User: The target is the MI domain of the Drosophila melanogaster pre-mRNA-splicing factor CWC22 homolog.

Target sequence: ALRRTIYLTINSSLDYEECAHKLMKMQLKPGQEIELCHMFLDCCAEQRTYEKFYGLLAQRFCNINKIYIPPFEEIFKDTYQTTHRLDTNRLRNVSKFFAHLLFTDAISWDVLECIQL

Starting antibody Fv, numbered sequentially along each chain: VH: QVQLVQSGAEVKKPGSSVKVSCKASGYTSSVFFINWVRQAPGQGLEYLGIIVMLIGLSNYNEKFKGRVTITADKSTSTAYMELSSLRSEDTAVYYCAREVEDEDDDDPVFDVWGQGTMVTVSS VL: DVVMTQSPLSLPVTLGQPASISCRSSQSLVEKRGPSNLYWFQQRPGQSPRRLIYQVSKRSSGVPDRFSGSGSGTDFTLKISRVEAEDVGVYYCMQLTPSQDTFGQGTKLEIK

Here is the predicted structure of the unmutated complex.
Amino acid sequence: ALRRTIYLTINSSLDYEECAHKLMKMQLKPGQEIELCHMFLDCCAEQRTYEKFYGLLAQRFCNINKIYIPPFEEIFKDTYQTTHRLDTNRLRNVSKFFAHLLFTDAISWDVLECIQL
Amino acid sequence: QVQLVQSGAEVKKPGSSVKVSCKASGYTSSVFFINWVRQAPGQGLEYLGIIVMLIGLSNYNEKFKGRVTITADKSTSTAYMELSSLRSEDTAVYYCAREVEDEDDDDPVFDVWGQGTMVTVSS
Amino acid sequence: DVVMTQSPLSLPVTLGQPASISCRSSQSLVEKRGPSNLYWFQQRPGQSPRRLIYQVSKRSSGVPDRFSGSGSGTDFTLKISRVEAEDVGVYYCMQLTPSQDTFGQGTKLEIK
Repeated sequence: ALRRTIYLTINSSLDYEECAHKLMKMQLKPGQEIELCHMFLDCCAEQRTYEKFYGLLAQRFCNINKIYIPPFEEIFKDTYQTTHRLDTNRLRNVSKFFAHLLFTDAISWDVLECIQL
Repeated sequence: QVQLVQSGAEVKKPGSSVKVSCKASGYTSSVFFINWVRQAPGQGLEYLGIIVMLIGLSNYNEKFKGRVTITADKSTSTAYMELSSLRSEDTAVYYCAREVEDEDDDDPVFDVWGQGTMVTVSS
Repeated sequence: DVVMTQSPLSLPVTLGQPASISCRSSQSLVEKRGPSNLYWFQQRPGQSPRRLIYQVSKRSSGVPDRFSGSGSGTDFTLKISRVEAEDVGVYYCMQLTPSQDTFGQGTKLEIK
């Protein structure tokens, strides 16, 4: 139920501010933050090309409430541990999503140092 | 201002490998991806693949999967494209082109190209 | 994969006259939240390609306003309102996807 509601809210919104407002009205329970963050990434990866909507949406959440920052940082690290599972069709979208969060300082650049390639 | 400077021309025999470099200079933090494209003499442009410079992850045109390897050296802002098991039809100019992600509405995809590297494969 | 088909492949034009190049994709390039990622490049003789148009109709910096792009769905057009001598070269359309970017075959523009 939660994932479907988030999915429909994201896909029915054209403006990231409208989407953020609707999602915040959902009154997520403690611990549901990581599910929301995963849905942002999953919906972004499904798109034909990267849409700045997703980076801006995630950045908005990180700026409004710092509770969203650790989930995005954890998802970043998990993505690199499982890069062999990423469909080659999704790599570009996912990389641009996280690039947005890094370049706007929404999440810590320390995630890159820990992963070292 | 970003420039992409590629390594010099190469002459190779069939069955060997070639490795072309693409070095970013100037505002290199804006070079988040490097795309690779080739052009055989008298022919059009053909996409080879992409690398995410910061993390070294690559994606390839399926036609070349198994023969092409794209890598990066973050410390020198340089991408490399290696093509193995060369054939005469691999004779082409090989180009790199940048792709940027930033917060502006601009779309800096393929906006800066390297000068090209001629690779000639002959017996 | 998305196939990009250009026409004409050869385009002789008289100086000062308009030119028009068509690009058709095998699949719709419609995006949910923005313009299609359809690009036009110019390659002058002996040079690297240069981006002219991004996202269907937006001119890159330094591109003269005699170049314009239009279209939607599967059909796109590059127009040059008055061809000048420096416009000689090959023009390519390109589309983006997460897996593979693809180019049209190219249109060679020549002055008659």

Reply: Every structure and binding outcome here is predicted rather than measured.

User: What does VH L57M/VL K32R do?

Reply: VH L57 in CDR-H2 rests on target Y80 and T83, and VL K32 in CDR-L1 hydrogen-bonds to the backbone of target N11. Predicted binding is about the same, so the starting design remains the template. Methionine keeps the same neighbours, while arginine bonds to target N11, Q47 and Y54 without evident benefit.

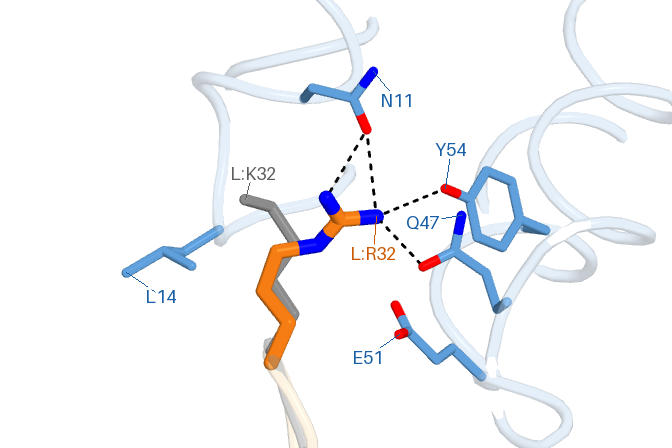
VL K32R near target N11, Q47 and Y54, with the old side chain gray, the new one orange and target residues blue. Dashes in these pictures mark polar contacts in a single prediction; some don't hold up in repeat predictions, and the text doesn't count them.

User: What about VL L29E/D101P?

Reply: VL L29 in CDR-L1 grazes target R48, and VL D101 in CDR-L3 forms a salt bridge with target R92. The pair leaves predicted binding essentially unchanged and is not kept. Glutamate finds no lasting partner and proline only brushes R92. That bridge may be dispensable because VH E99 also pairs with this arginine.

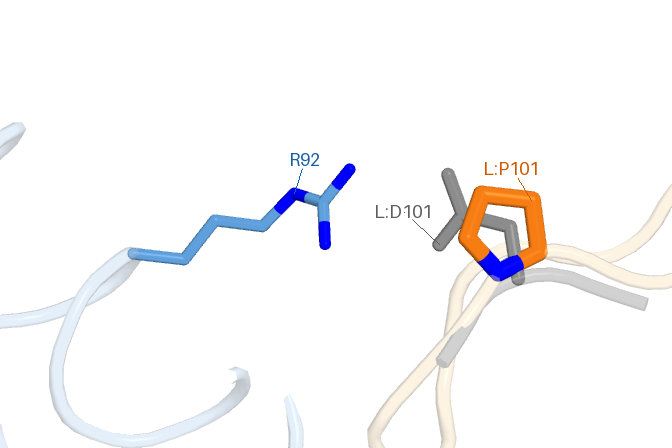
VL D101P beside target R92.

User: And VL R33L/D101Y?

Reply: VL R33 in CDR-L1 hydrogen-bonds to target Y54 and the I10 and S13 backbones, lies against L14 and F53, and pairs with E51. VL D101 bridges to target R92. This variant is a far poorer predicted binder and is dropped. It cannot be placed reliably on the target, so its contacts are unknown. Losing the arginine's polar network is a plausible cause, but the bulky tyrosine could also contribute.

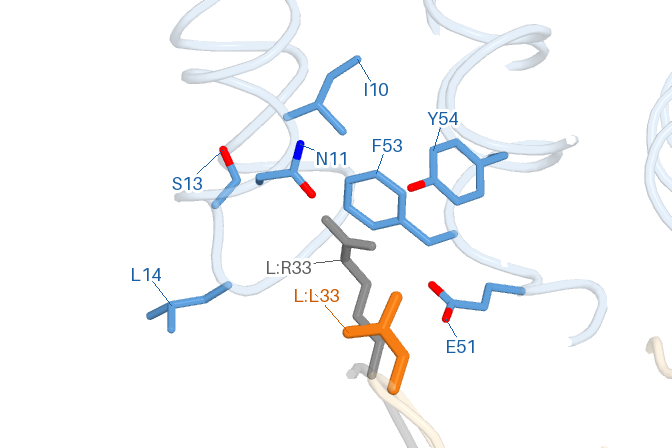
VL R33L among target I10, S13, E51 and Y54.

User: What does VH L57M do alone?

Reply: The leucine touches target Y80 and T83. Replacing it is expected to make little difference, and the template stays. Methionine keeps both contacts and reaches target L91, suggesting that either hydrophobic side chain fits.

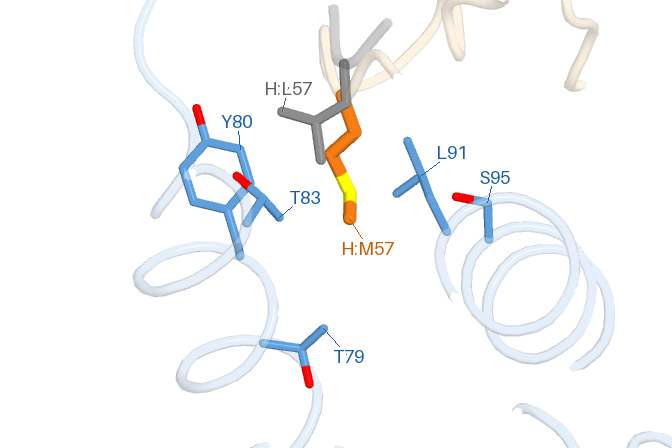
VH L57M near target Y80, T83 and L91.

User: How does VH I55F/E101Y fare?

Reply: VH I55 in CDR-H2 touches target Y80, and VH E101 in CDR-H3 lies against target Y50, A99 and H100. Predicted binding is much stronger, and this variant becomes the template.

VH F55 nestles among target F76, S95, L102, L112 and I115, and its backbone bonds to Y80. VH Y101 covers target K96, A99, H100 and F103 and hydrogen-bonds to H100. Both rings probably bury nonpolar surface better than their predecessors, though neither mutation can be credited alone.

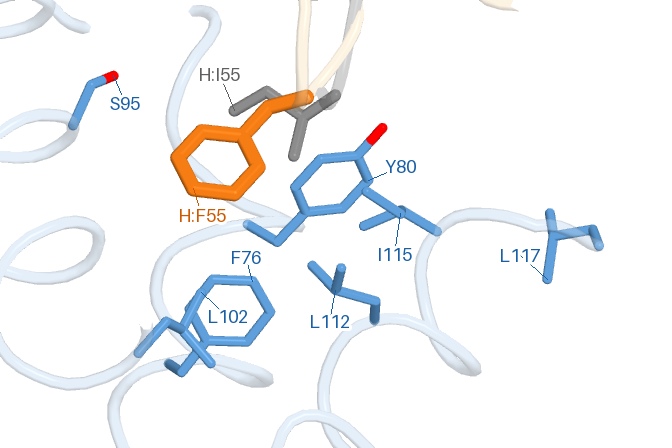
VH I55F among target F76, Y80, L102, L112 and I115.

User: What happens with VH F55Y?

Reply: The phenylalanine occupies that largely hydrophobic pocket around target F76 and L112. Predicted binding holds level, so it stays. Tyrosine loses contact with target L102 but bonds to the S95 and A99 backbones, which may just repay the cost of burying its hydroxyl.

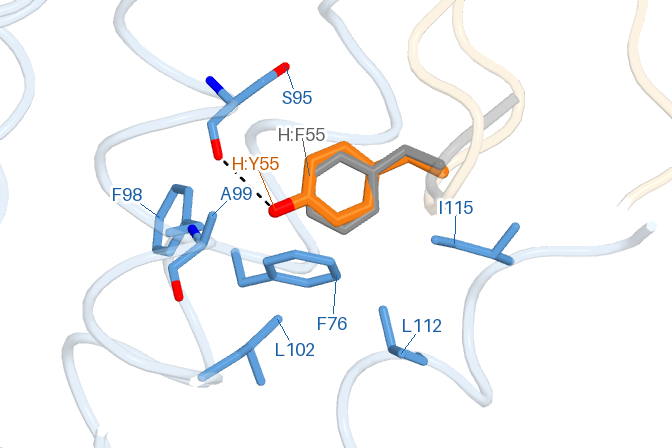
VH F55Y near target F76, S95, A99 and L112.

User: And VH N59Y?

Reply: VH N59 in CDR-H2 sits against target D87 and T88, hydrogen-bonding to the L86 and T88 backbones and the T88 side chain. The mutation is predicted to weaken binding and is discarded. Tyrosine still touches D87 and T88 but makes none of those bonds, suggesting that this stretch favors a compact amide.

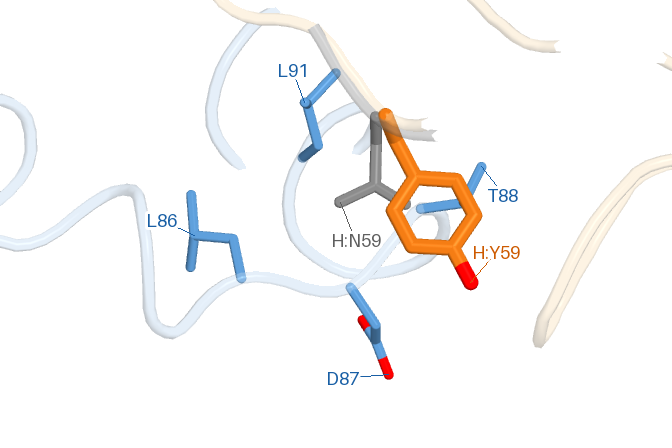
VH N59Y beside target L86, D87 and T88.

User: What about VL Q27W/S99T?

Reply: VL Q27 in CDR-L1 has no stable target contact, while VL S99 in CDR-L3 bonds through its backbone to target T88. The predicted effect is neutral, and neither mutation is kept. Tryptophan merely skims target R48, and threonine preserves the backbone bond, so the interface changes little.

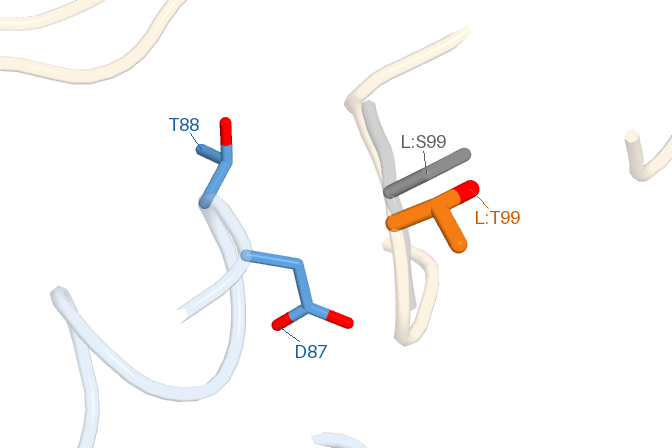
VL S99T near target D87 and T88.

User: What does VH Y101F do?

Reply: The tyrosine contacts target K96, A99, H100 and F103, with a hydrogen bond to H100. The mutation is expected to help slightly and joins the template. Phenylalanine keeps those neighbours without the bond, which suggests that the ring matters more than the hydroxyl.

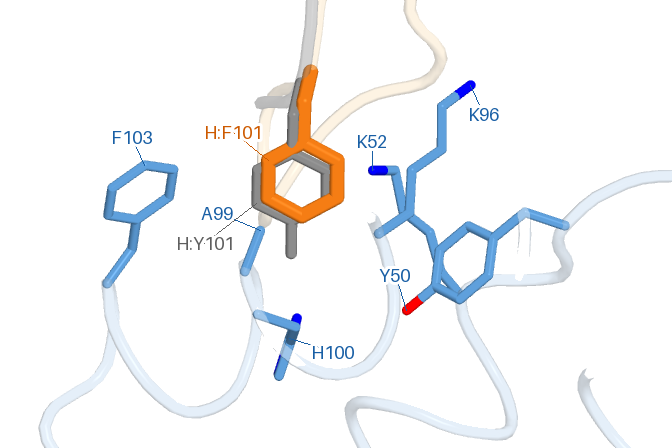
VH Y101F against target K96, A99, H100 and F103.

User: How does VH L57M behave on this template?

Reply: Here the leucine touches target Y80, T83 and L91. Predicted binding again hardly moves, so leucine stays. Methionine meets the same residues and apparently offers nothing extra.

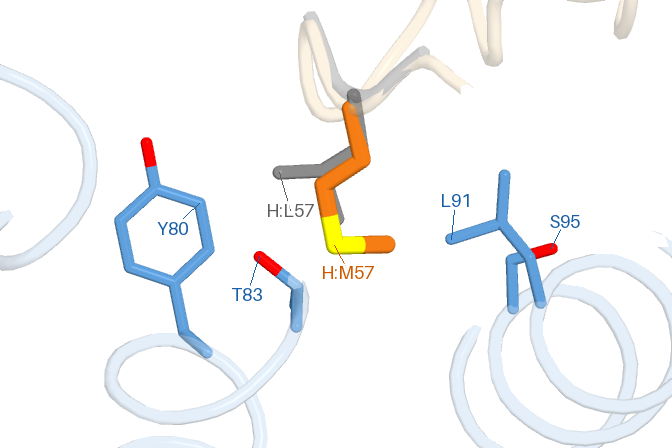
VH L57M beside target Y80, T83 and L91.

User: And VH D102W?

Reply: VH D102 in CDR-H3 hydrogen-bonds through its backbone to target K52. The mutation is predicted to diminish binding and is left out. Tryptophan makes no persistent contact, and the bond disappears. Aspartate may suit the nearby positive charge or support the loop's shape.

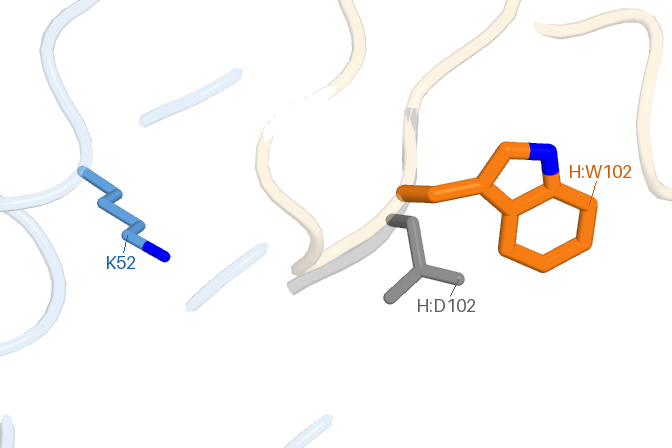
VH D102W near target K52.

User: What about VH E99A/D104W?

Reply: In CDR-H3, VH E99 forms salt bridges with target R92 and K96, while VH D104 only grazes target K52. Predicted binding is weaker, so the template stands. Alanine loses hold of the target, and tryptophan settles against target L56 and T104. The lost bridges may outweigh that new packing, although the two effects cannot be separated.

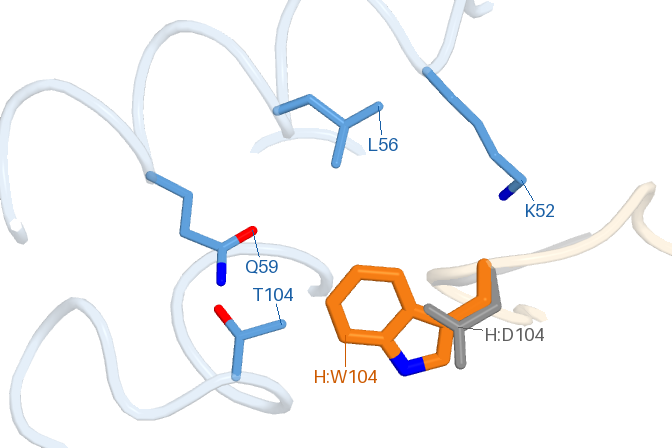
VH D104W near target K52, L56 and T104.

User: How does VH E103V fare?

Reply: VH E103 in CDR-H3 rests on target H100 and T104. Valine is predicted to boost binding slightly and is carried forward. It touches the same residues, so the contacts do not explain the gain.

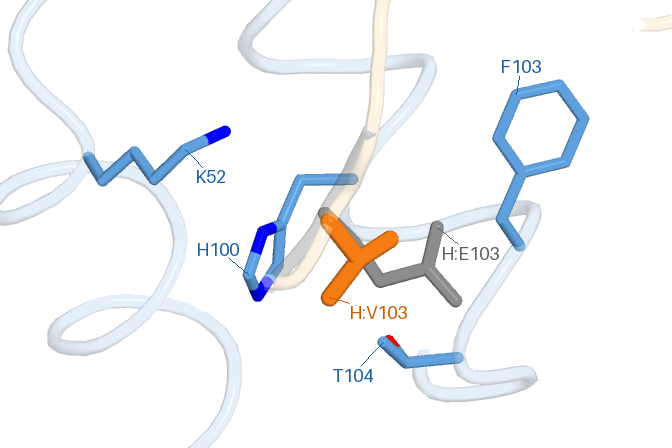
VH E103V beside target H100 and T104.

User: What does VL S99K do?

Reply: The serine's backbone hydrogen-bonds to target T88, including its main chain. Predicted binding is comparable, and serine stays. Lysine loses the link between main chains but keeps a backbone bond to T88. As with threonine, the side chain seems to matter little.

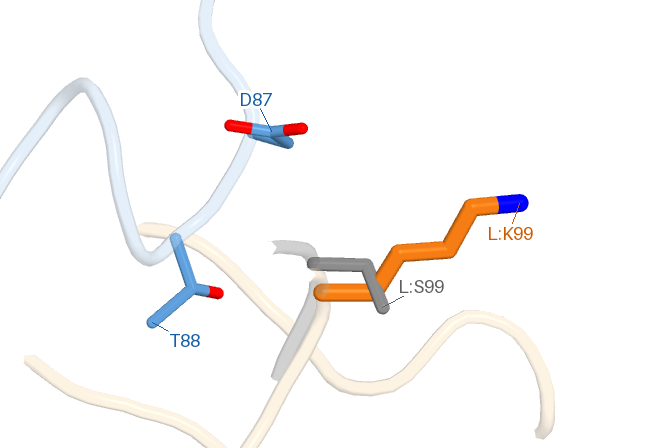
VL S99K near target D87 and T88.

User: And VL T97G?

Reply: VL T97 in CDR-L3 bonds through its backbone to target N89. The mutation is expected neither to help nor to hurt, and is not adopted. Glycine makes the same bond, which needs no side chain.

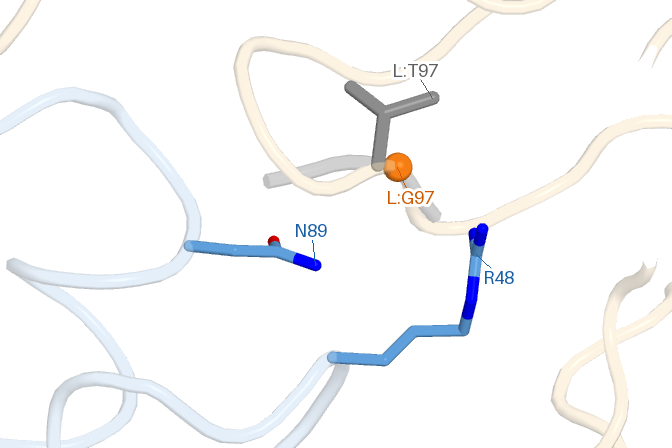
VL T97G near target R48 and N89.

User: Which design is best overall?

Reply: The one carrying VH I55F/E101F/E103V, with VL unchanged. It is a far better predicted binder than the start, and its interface is modelled with confidence.

Final sequence: VH: QVQLVQSGAEVKKPGSSVKVSCKASGYTSSVFFINWVRQAPGQGLEYLGIIVMLFGLSNYNEKFKGRVTITADKSTSTAYMELSSLRSEDTAVYYCAREVFDVDDDDPVFDVWGQGTMVTVSS VL: DVVMTQSPLSLPVTLGQPASISCRSSQSLVEKRGPSNLYWFQQRPGQSPRRLIYQVSKRSSGVPDRFSGSGSGTDFTLKISRVEAEDVGVYYCMQLTPSQDTFGQGTKLEIK

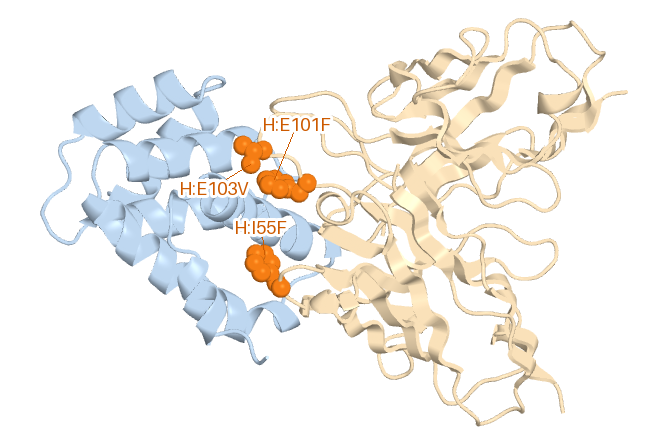
The whole final complex, with the target pale blue, the binder pale orange and the VH I55F/E101F/E103V side chains as orange spheres.

User: What does this target want from a binder?

Reply: The predictions favor aromatic rings at VH 55, in the pocket lined by target F76, L102, L112 and I115, and at VH 101, over target K96, A99, H100 and F103. Phenylalanine and tyrosine are comparable at the first, and phenylalanine has a slight edge at the second. Valine is slightly preferred to glutamate at VH 103, and leucine or methionine serves at VH 57.

Around that core, they favor keeping polar partners: VH N59 for target L86 and T88, and VH D102 for target K52. VH E99, facing target R92 and K96, and VL R33, facing target E51 and Y54, also look worth keeping, though that evidence comes from paired mutations. VL 97 and VL 99 bond through their backbones and tolerate the replacements tried.

The predictions argue against trading those polar partners for nonpolar or bulky aromatic side chains, and against assuming that an extra hydrogen bond means stronger binding.